Side-chain replacements in a minibinder against a bacterial PilZ domain-containing protein

Target sequence: MMDSGAGNSAGSDRKGKADRQFHRDYVVLRAIMSINEETPVSCGLMDISVGGAKCKMDFGEPKEKDKILLFVEAIGFRGKGSVIRTYYTPTGLEVAIKFDELQKDIPGKMLQYKIRSHESKLWKKQRR

Starting binder sequence: QKKFKFDFKKFFKKYSNNRELMFKEFAKIVLKDYGIKDFDPDDPEDIEEFLAILRKIYRGLNKEDKKNFAKIMIFLEGLDEARKKMFQ

In silico complex, binder last:
Amino acid sequence: MMDSGAGNSAGSDRKGKADRQFHRDYVVLRAIMSINEETPVSCGLMDISVGGAKCKMDFGEPKEKDKILLFVEAIGFRGKGSVIRTYYTPTGLEVAIKFDELQKDIPGKMLQYKIRSHESKLWKKQRR
Amino acid sequence: QKKFKFDFKKFFKKYSNNRELMFKEFAKIVLKDYGIKDFDPDDPEDIEEFLAILRKIYRGLNKEDKKNFAKIMIFLEGLDEARKKMFQ
């Protein structure tokens, strides 16, 4: 039950500006996924933790129990897992993946990526 | 021609040295074939419609064409080196 006290967490009209851009940025990184050892497809990484990941699928339709190889080059991540949940949205298919093994180095990898990304933006501004 | 007939391998080779041109030409072909006249790449709803069309095309491809389609998409997203590393 959603009794968080956040008021109208459900009914907010999404504005067509910053909220829409923030929704687009919900995909943190681009990734590549092989489903049941088939030809890899690109996808969006929405979230990643030591135990799993959440991906937005443009191509391919992973189903529960499918075996996944996920590669996220920006953070040097490669991991095997299985699909534990799928969720259809108006913008596509979202899948939750449970990794076969805990990926304890992911928080550090994500932090390093965020630091590099911030520094790269400052460097480009200095060059004009 | 009713079905999306397209030589993905020849297309990839022709434009593999210019990612931006490859995108422009690929989008032009897809949008024309599906009758999209007022596509705005800065409009999120137009991008979603375009992606929906690409998903439909992908689902109808044979196994070899699916492989080459995915290769084009991976290249257009700048993920071509990542794909090589995935299996290293």

All structures and changes in binding described here were computed, and none was measured.

1. Compared with the starting design, the binder carrying I47L and L51I showed a predicted loss of affinity. In binder helix 3, I47 had made no stable contact and L51 had only grazed target D58. The variant could not be placed reliably on the target, and these sparse contacts did not explain why. The starting design remained the current lead.

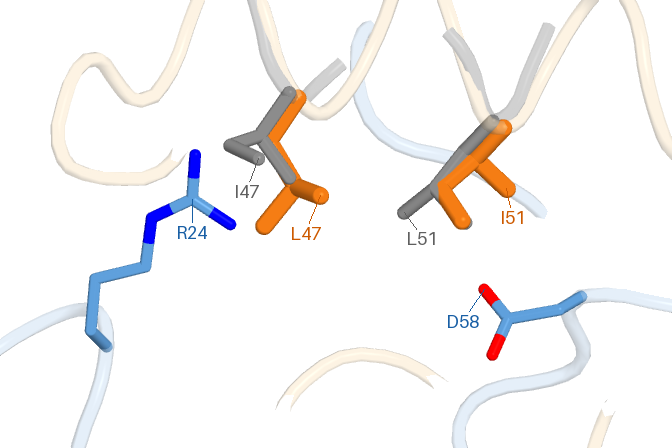
L51I and I47L overlaid on the earlier pose near target R24 and D58, with old side chains gray, new ones orange and target residues blue. These views use one predicted model apiece and draw its polar contacts as dashes; the discussion ignores those that don't recur across predictions.

2. F23Q with L51M probably made a better binder, and the variant became the current lead. Binder position 23, in helix 2, had no lasting contact before or after. M51 rested against target D58, which leucine had only brushed, and binder I74 and R83 gained contact with target P40. The flexible, unbranched methionine may have reached the surface more easily, although neither replacement was tested alone.

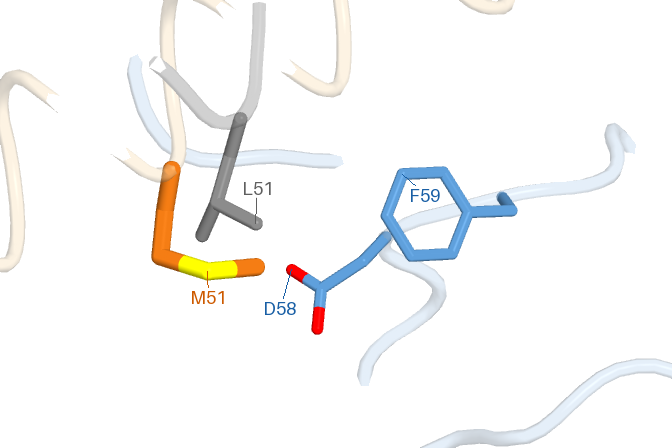
L51M beside target D58 and F59.

3. With the current lead as the baseline, E48D and A82K sharply lowered predicted affinity. Position 48 in helix 3 merely exchanged a glancing contact with target T91 for one with F22. In helix 5, A82 had lain against target F71 and E73, whereas lysine kept only E73. Binder K85 lost its salt bridge to E73 and its backbone hydrogen bond to target R78, and binder R55 lost its salt bridge to target D58. A long, charged residue at 82 may have crowded its neighbor.

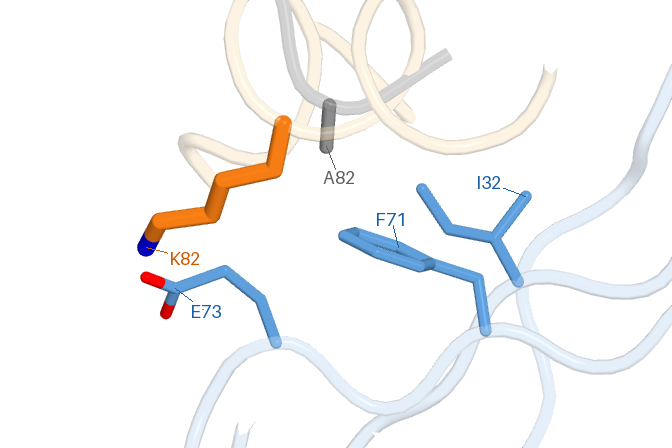
A82K with target I32, F71 and E73.

4. Set against the current lead, the A82V and M86L variant was predicted to bind far more weakly. V82 added contact with target I32. M86, also in helix 5, had spanned target I32, M33, S34, P40, L69 and F71 and made a backbone hydrogen bond to R78; leucine retained only P40, L69 and F71. The pose shifted, and binder K85 again lost its polar links. This largely nonpolar patch appeared to suit methionine's reach, though the extra bulk at 82 may also have mattered.

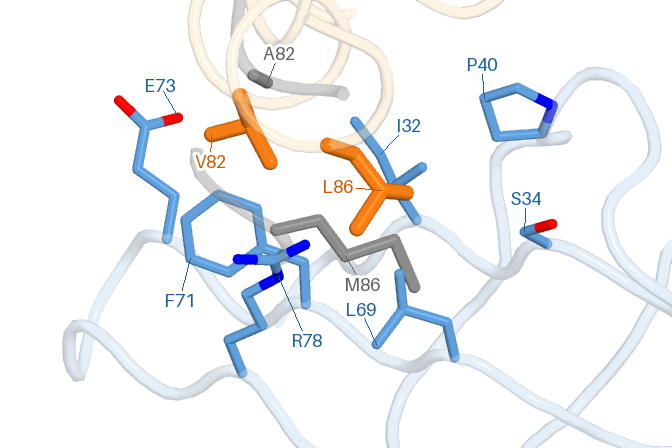
M86L and A82V among target I32, S34, P40, L69, F71, E73 and R78.

5. Predicted affinity improved with R59H and R83E, and this variant became the current lead. In helix 3, H59 brushed target D58 and G60, where arginine had brushed E61. In helix 5, E83 preserved arginine's contact with target P40. Binder Y58 gained a hydrogen bond to the backbone of target G60, which may have helped secure that loop.

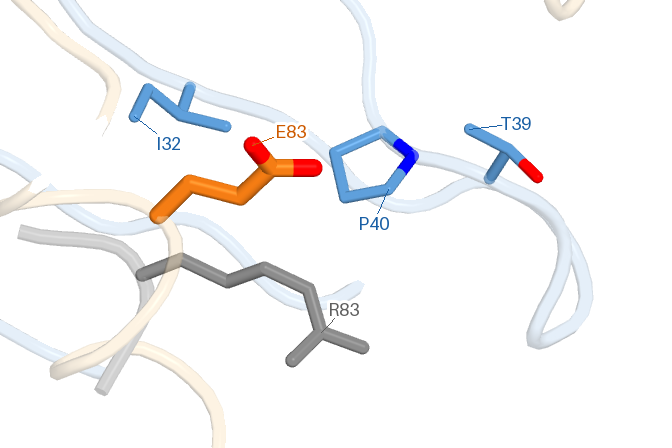
R83E near target I32, T39 and P40.

6. Relative to the current lead, the binder carrying E48G and E83D lost predicted affinity. Neither residue at 48 held a steady contact, and the shorter D83 only skimmed target I32 and P40. Binder R55 lost its salt bridge to target D58, and binder Y58 its new hydrogen bond. Reduced reach at 83, or glycine loosening helix 3, could have been responsible.

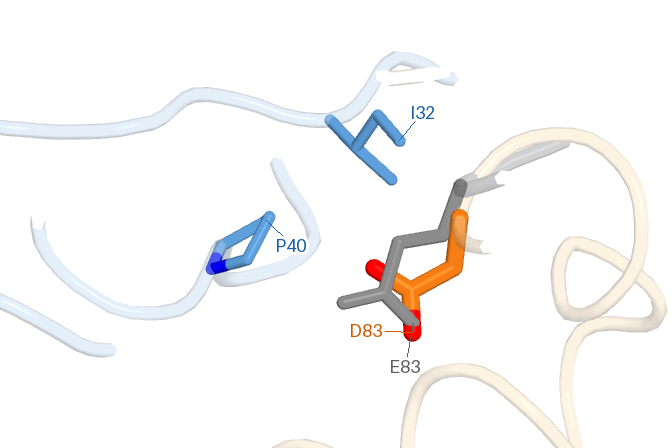
E83D near target I32 and P40.

7. E48Y with I74V probably made a much worse binder. E48 had lacked a stable partner, but I74 in helix 4 had lain across target P40, V41 and S42. No reliable bound arrangement emerged. Valine may have underfilled that site, although an effect of the bulky tyrosine could not be excluded.

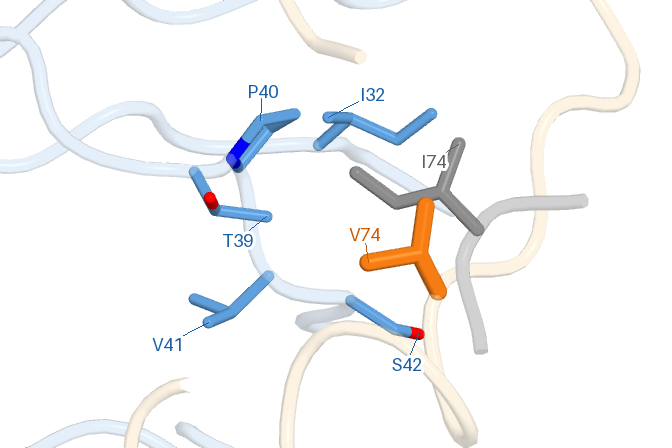
I74V with target I32, T39, P40, V41 and S42.

8. Against the current lead, R55H and K85R lowered predicted affinity. R55 in helix 3 had formed a salt bridge with target D58 and a hydrogen bond to the T91 backbone; the shorter, mostly neutral histidine offered only a hydrogen bond to the D58 backbone. R85 kept the salt bridge to target E73 but lost lysine's contacts with F71 and R78. The pose shifted, and binder H59 bonded to the target G60 backbone in place of binder Y58, apparently without making up the losses.

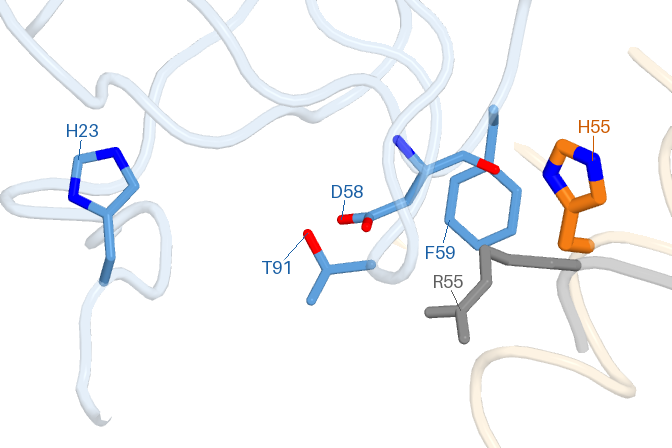
R55H with target H23, D58, F59 and T91.

9. The P44R and M73K variant was predicted to be far inferior to the current lead. P44 in helix 3 had no regular partner, while M73 in helix 4 had pressed against target F59. The variant's placement was uncertain. Putting a charge where a nonpolar side chain had covered an aromatic ring was a plausible cause.

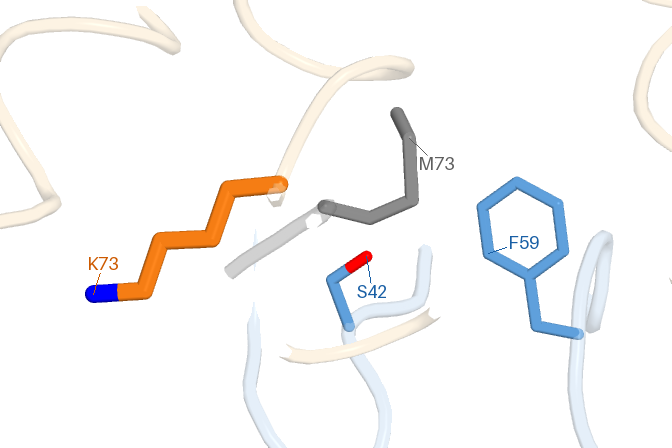
M73K overlaid on the earlier pose near target S42 and F59.

10. Predicted affinity fell steeply with E48A and F69R. E48 had made no persistent contact, whereas binder F69 in helix 4 had also lain against target F59. No dependable complex was obtained. Arginine probably replaced that ring-to-ring contact poorly, though its effect was not separated from that of A48.

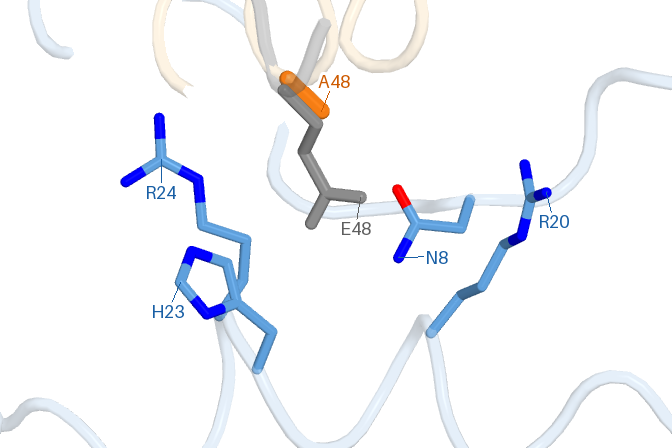
E48A overlaid on the earlier pose near target N8, R20, H23 and R24.

11. In comparison with the current lead, the binder carrying R55S and I74R showed a large predicted loss of affinity. Its position on the target was unresolved. Serine lacked the length and charge with which R55 had engaged target D58 and T91, and arginine put a bulky charge where I74 had met target P40, V41 and S42. Either could have sufficed.

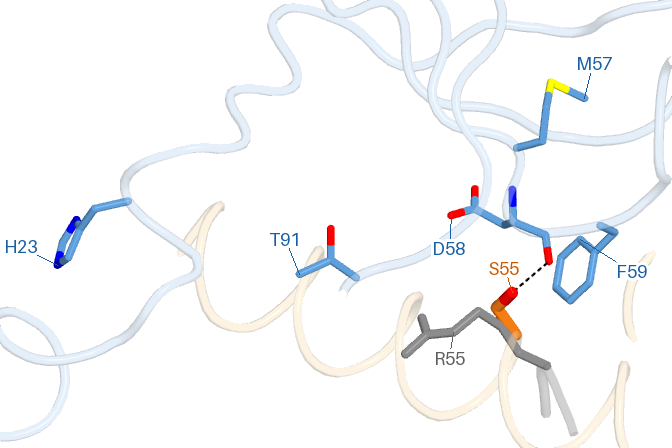
R55S with target H23, M57, D58, F59 and T91.

12. Y58M with L79K probably weakened binding greatly. Binder Y58 had covered target F59 and G60 and hydrogen-bonded to the G60 backbone, while L79 in helix 5 had touched target I32. The variant had no well-defined pose. Methionine lacked tyrosine's ring and hydroxyl, and lysine was presumably a poor partner for nonpolar I32.

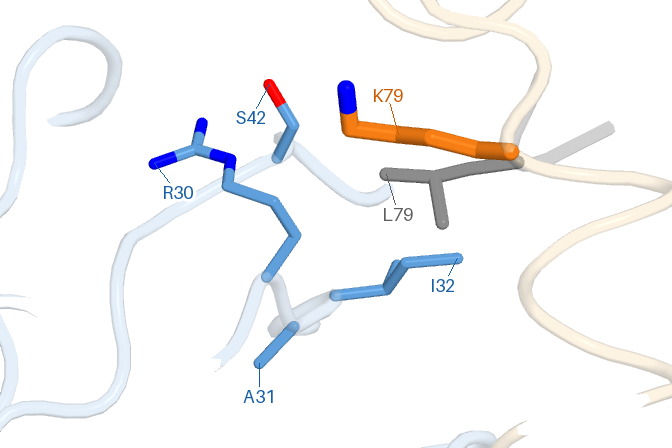
L79K overlaid on the earlier pose near target R30, A31, I32 and S42.

13. P44V and E45K kept predicted affinity at about the baseline, and the current lead was retained. Neither helix 3 position engaged the target steadily before or after, which probably explained why even a charge reversal was tolerated.

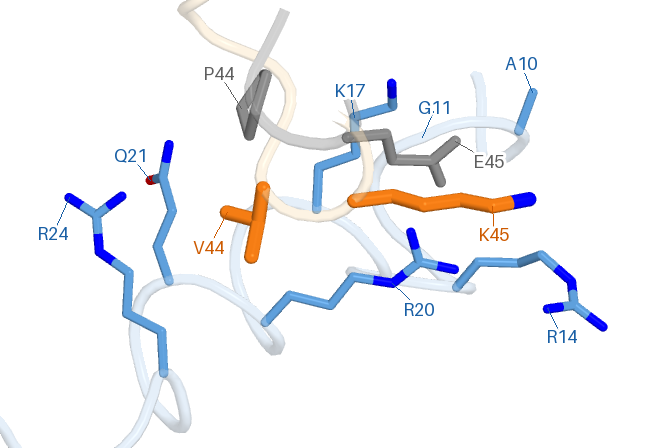
P44V and E45K with target A10, G11, R14, K17, R20, Q21 and R24.

14. Set against the current lead, the E45L and M73F variant had far weaker predicted binding. It could not be positioned with confidence. Because position 45 had lacked contacts and tolerated lysine, M73F was the likelier cause. Together with step 9, this suggested that the space beside target F59 suited flexible methionine better than a charge or a rigid ring.

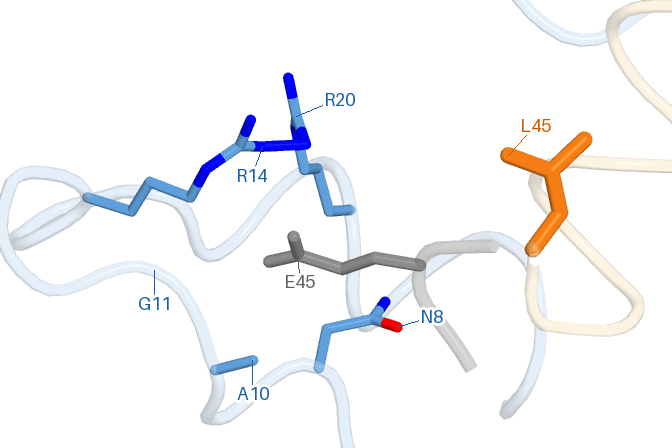
E45L overlaid on the earlier pose near target N8, A10, G11, R14 and R20.

15. Predicted affinity was greatly diminished by E48L and F69L. L48 gained contact with target T91, and binder L69 still touched target F59, as M51 now did. However, the pose moved, binder R55 lost its salt bridge to target D58 and its packing against T91, and binder Y58 lost its hydrogen bond. The added nonpolar contacts apparently did not compensate.

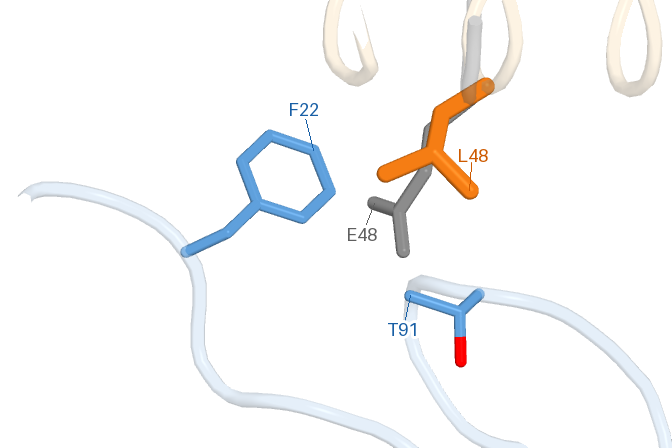
E48L near target F22 and T91, with the old binder overlaid on the new pose.

16. Compared with the current lead, the binder carrying R55L and A70I showed a large drop in predicted affinity. No trustworthy pose was found. Leucine could not reproduce the polar bonds of R55 to target D58 and T91, and isoleucine may have been too large where A70, in helix 4, had sat against target V41.

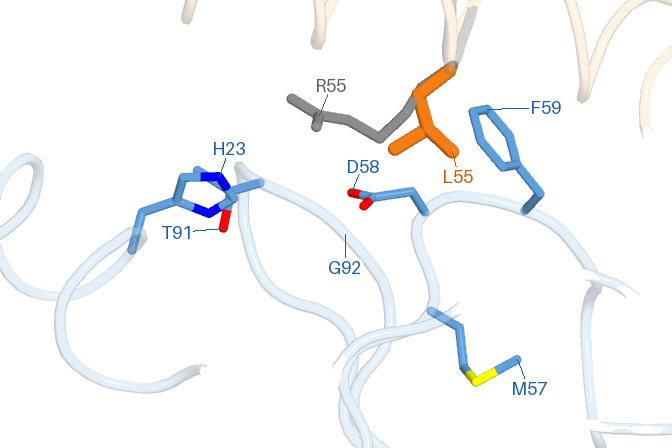
R55L overlaid on the earlier pose near target H23, M57, D58, F59, T91 and G92.

17. K63R with K67Y, both in helix 4, probably made a worse binder. R63 turned a faint contact with target E38 into a salt bridge, and Y67 kept lysine's contact with target T39. Binder Y58 lost its hydrogen bond, however, and A70 left target V41. The new charge pair seemed insufficient to offset these losses.

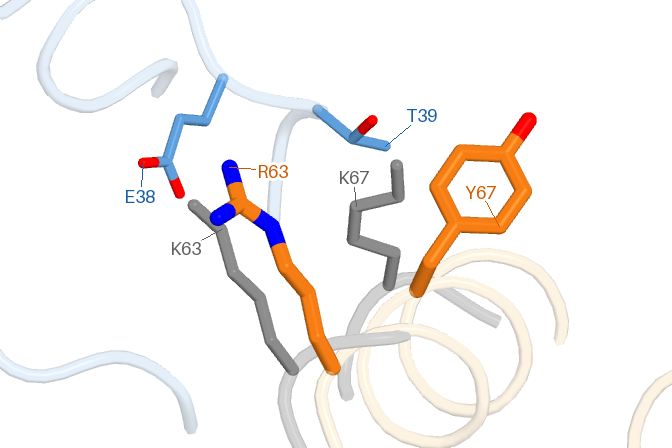
K67Y and K63R beside target E38 and T39.

18. With the current lead as the baseline, D42K and A70P lowered predicted affinity markedly. Binder D42, in a loop, had held no stable contact, while A70 had adjoined target V41. The bound arrangement was uncertain. Proline, which cannot donate a backbone hydrogen bond, may have distorted helix 4, though the charge reversal could also have contributed.

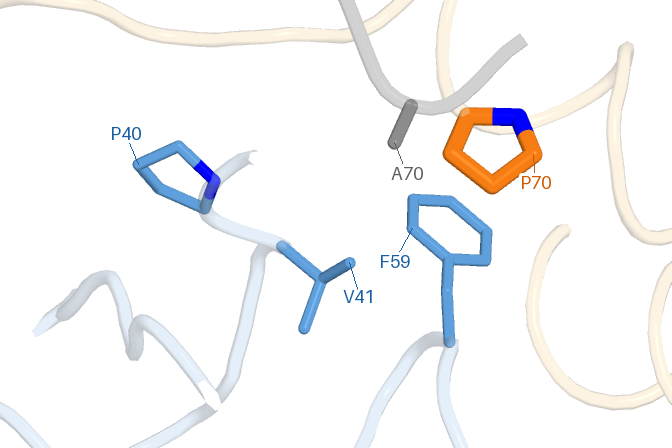
A70P near target P40, V41 and F59.

19. The F39Y and F87K variant was predicted to be superior to the current lead and replaced it. In a binder loop, Y39 met target Q21, where phenylalanine had lacked a steady partner. In helix 5, K87 kept contact with target P40 but gave up S34 and L69. The pose shifted, bringing binder I47 against target F22 and letting E48 hydrogen-bond to target Y26. These gains may have outweighed the lost packing, but neither replacement could be credited alone.

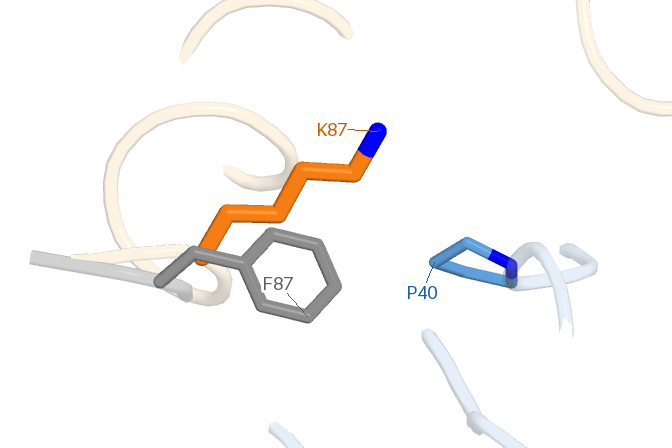
F87K beside target P40, with the old binder overlaid on the new pose.

The best design overall came from step 19 and carried F23Q, L51M, R59H, R83E, F39Y and F87K. Its interface was modelled with confidence, and its predicted binding was far better than that of the starting design.

Final binder sequence: QKKFKFDFKKFFKKYSNNRELMQKEFAKIVLKDYGIKDYDPDDPEDIEEFMAILRKIYHGLNKEDKKNFAKIMIFLEGLDEAEKKMKQ

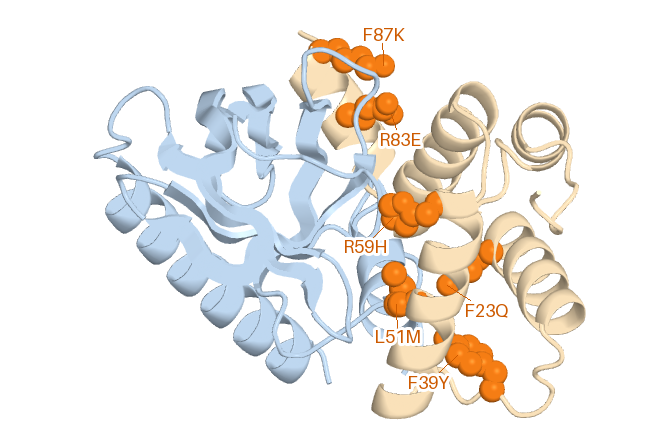
The final complex, with the target pale blue, the binder pale orange and side chains that differ from the start as orange spheres.

The predictions favored nonpolar cover for target F59, supplied by binder L54, Y58, F69 and M73, and in the final pose for target F22, supplied by binder I47, F50, M51 and M73. Along the target's strands, they favored isoleucine at binder position 74 against P40 to S42, leucine at 79 against I32, and a long, flexible methionine at 86 reaching from I32 to F71. Small alanines suited binder positions 70 and 82, facing target V41 and F71.

The favored polar links joined binder R55 to target D58 and T91, the binder Y58 hydroxyl to target G60, and binder K85 to target E73 and R78. The final model also paired binder E77 with target R30 and binder D42 with target R20. Glutamate appeared worth keeping at binder position 48, since every variant that replaced it fared worse and it ultimately bonded to target Y26.

Because replacements came in pairs, these preferences remained inferences. The predictions argued against charges at binder positions 69, 73, 74 and 79, a rigid ring at 73, bulk at 70 or 82, proline within helix 4, shorter side chains at 55 or 86, and new peripheral contacts gained at the expense of those around target D58 to G60.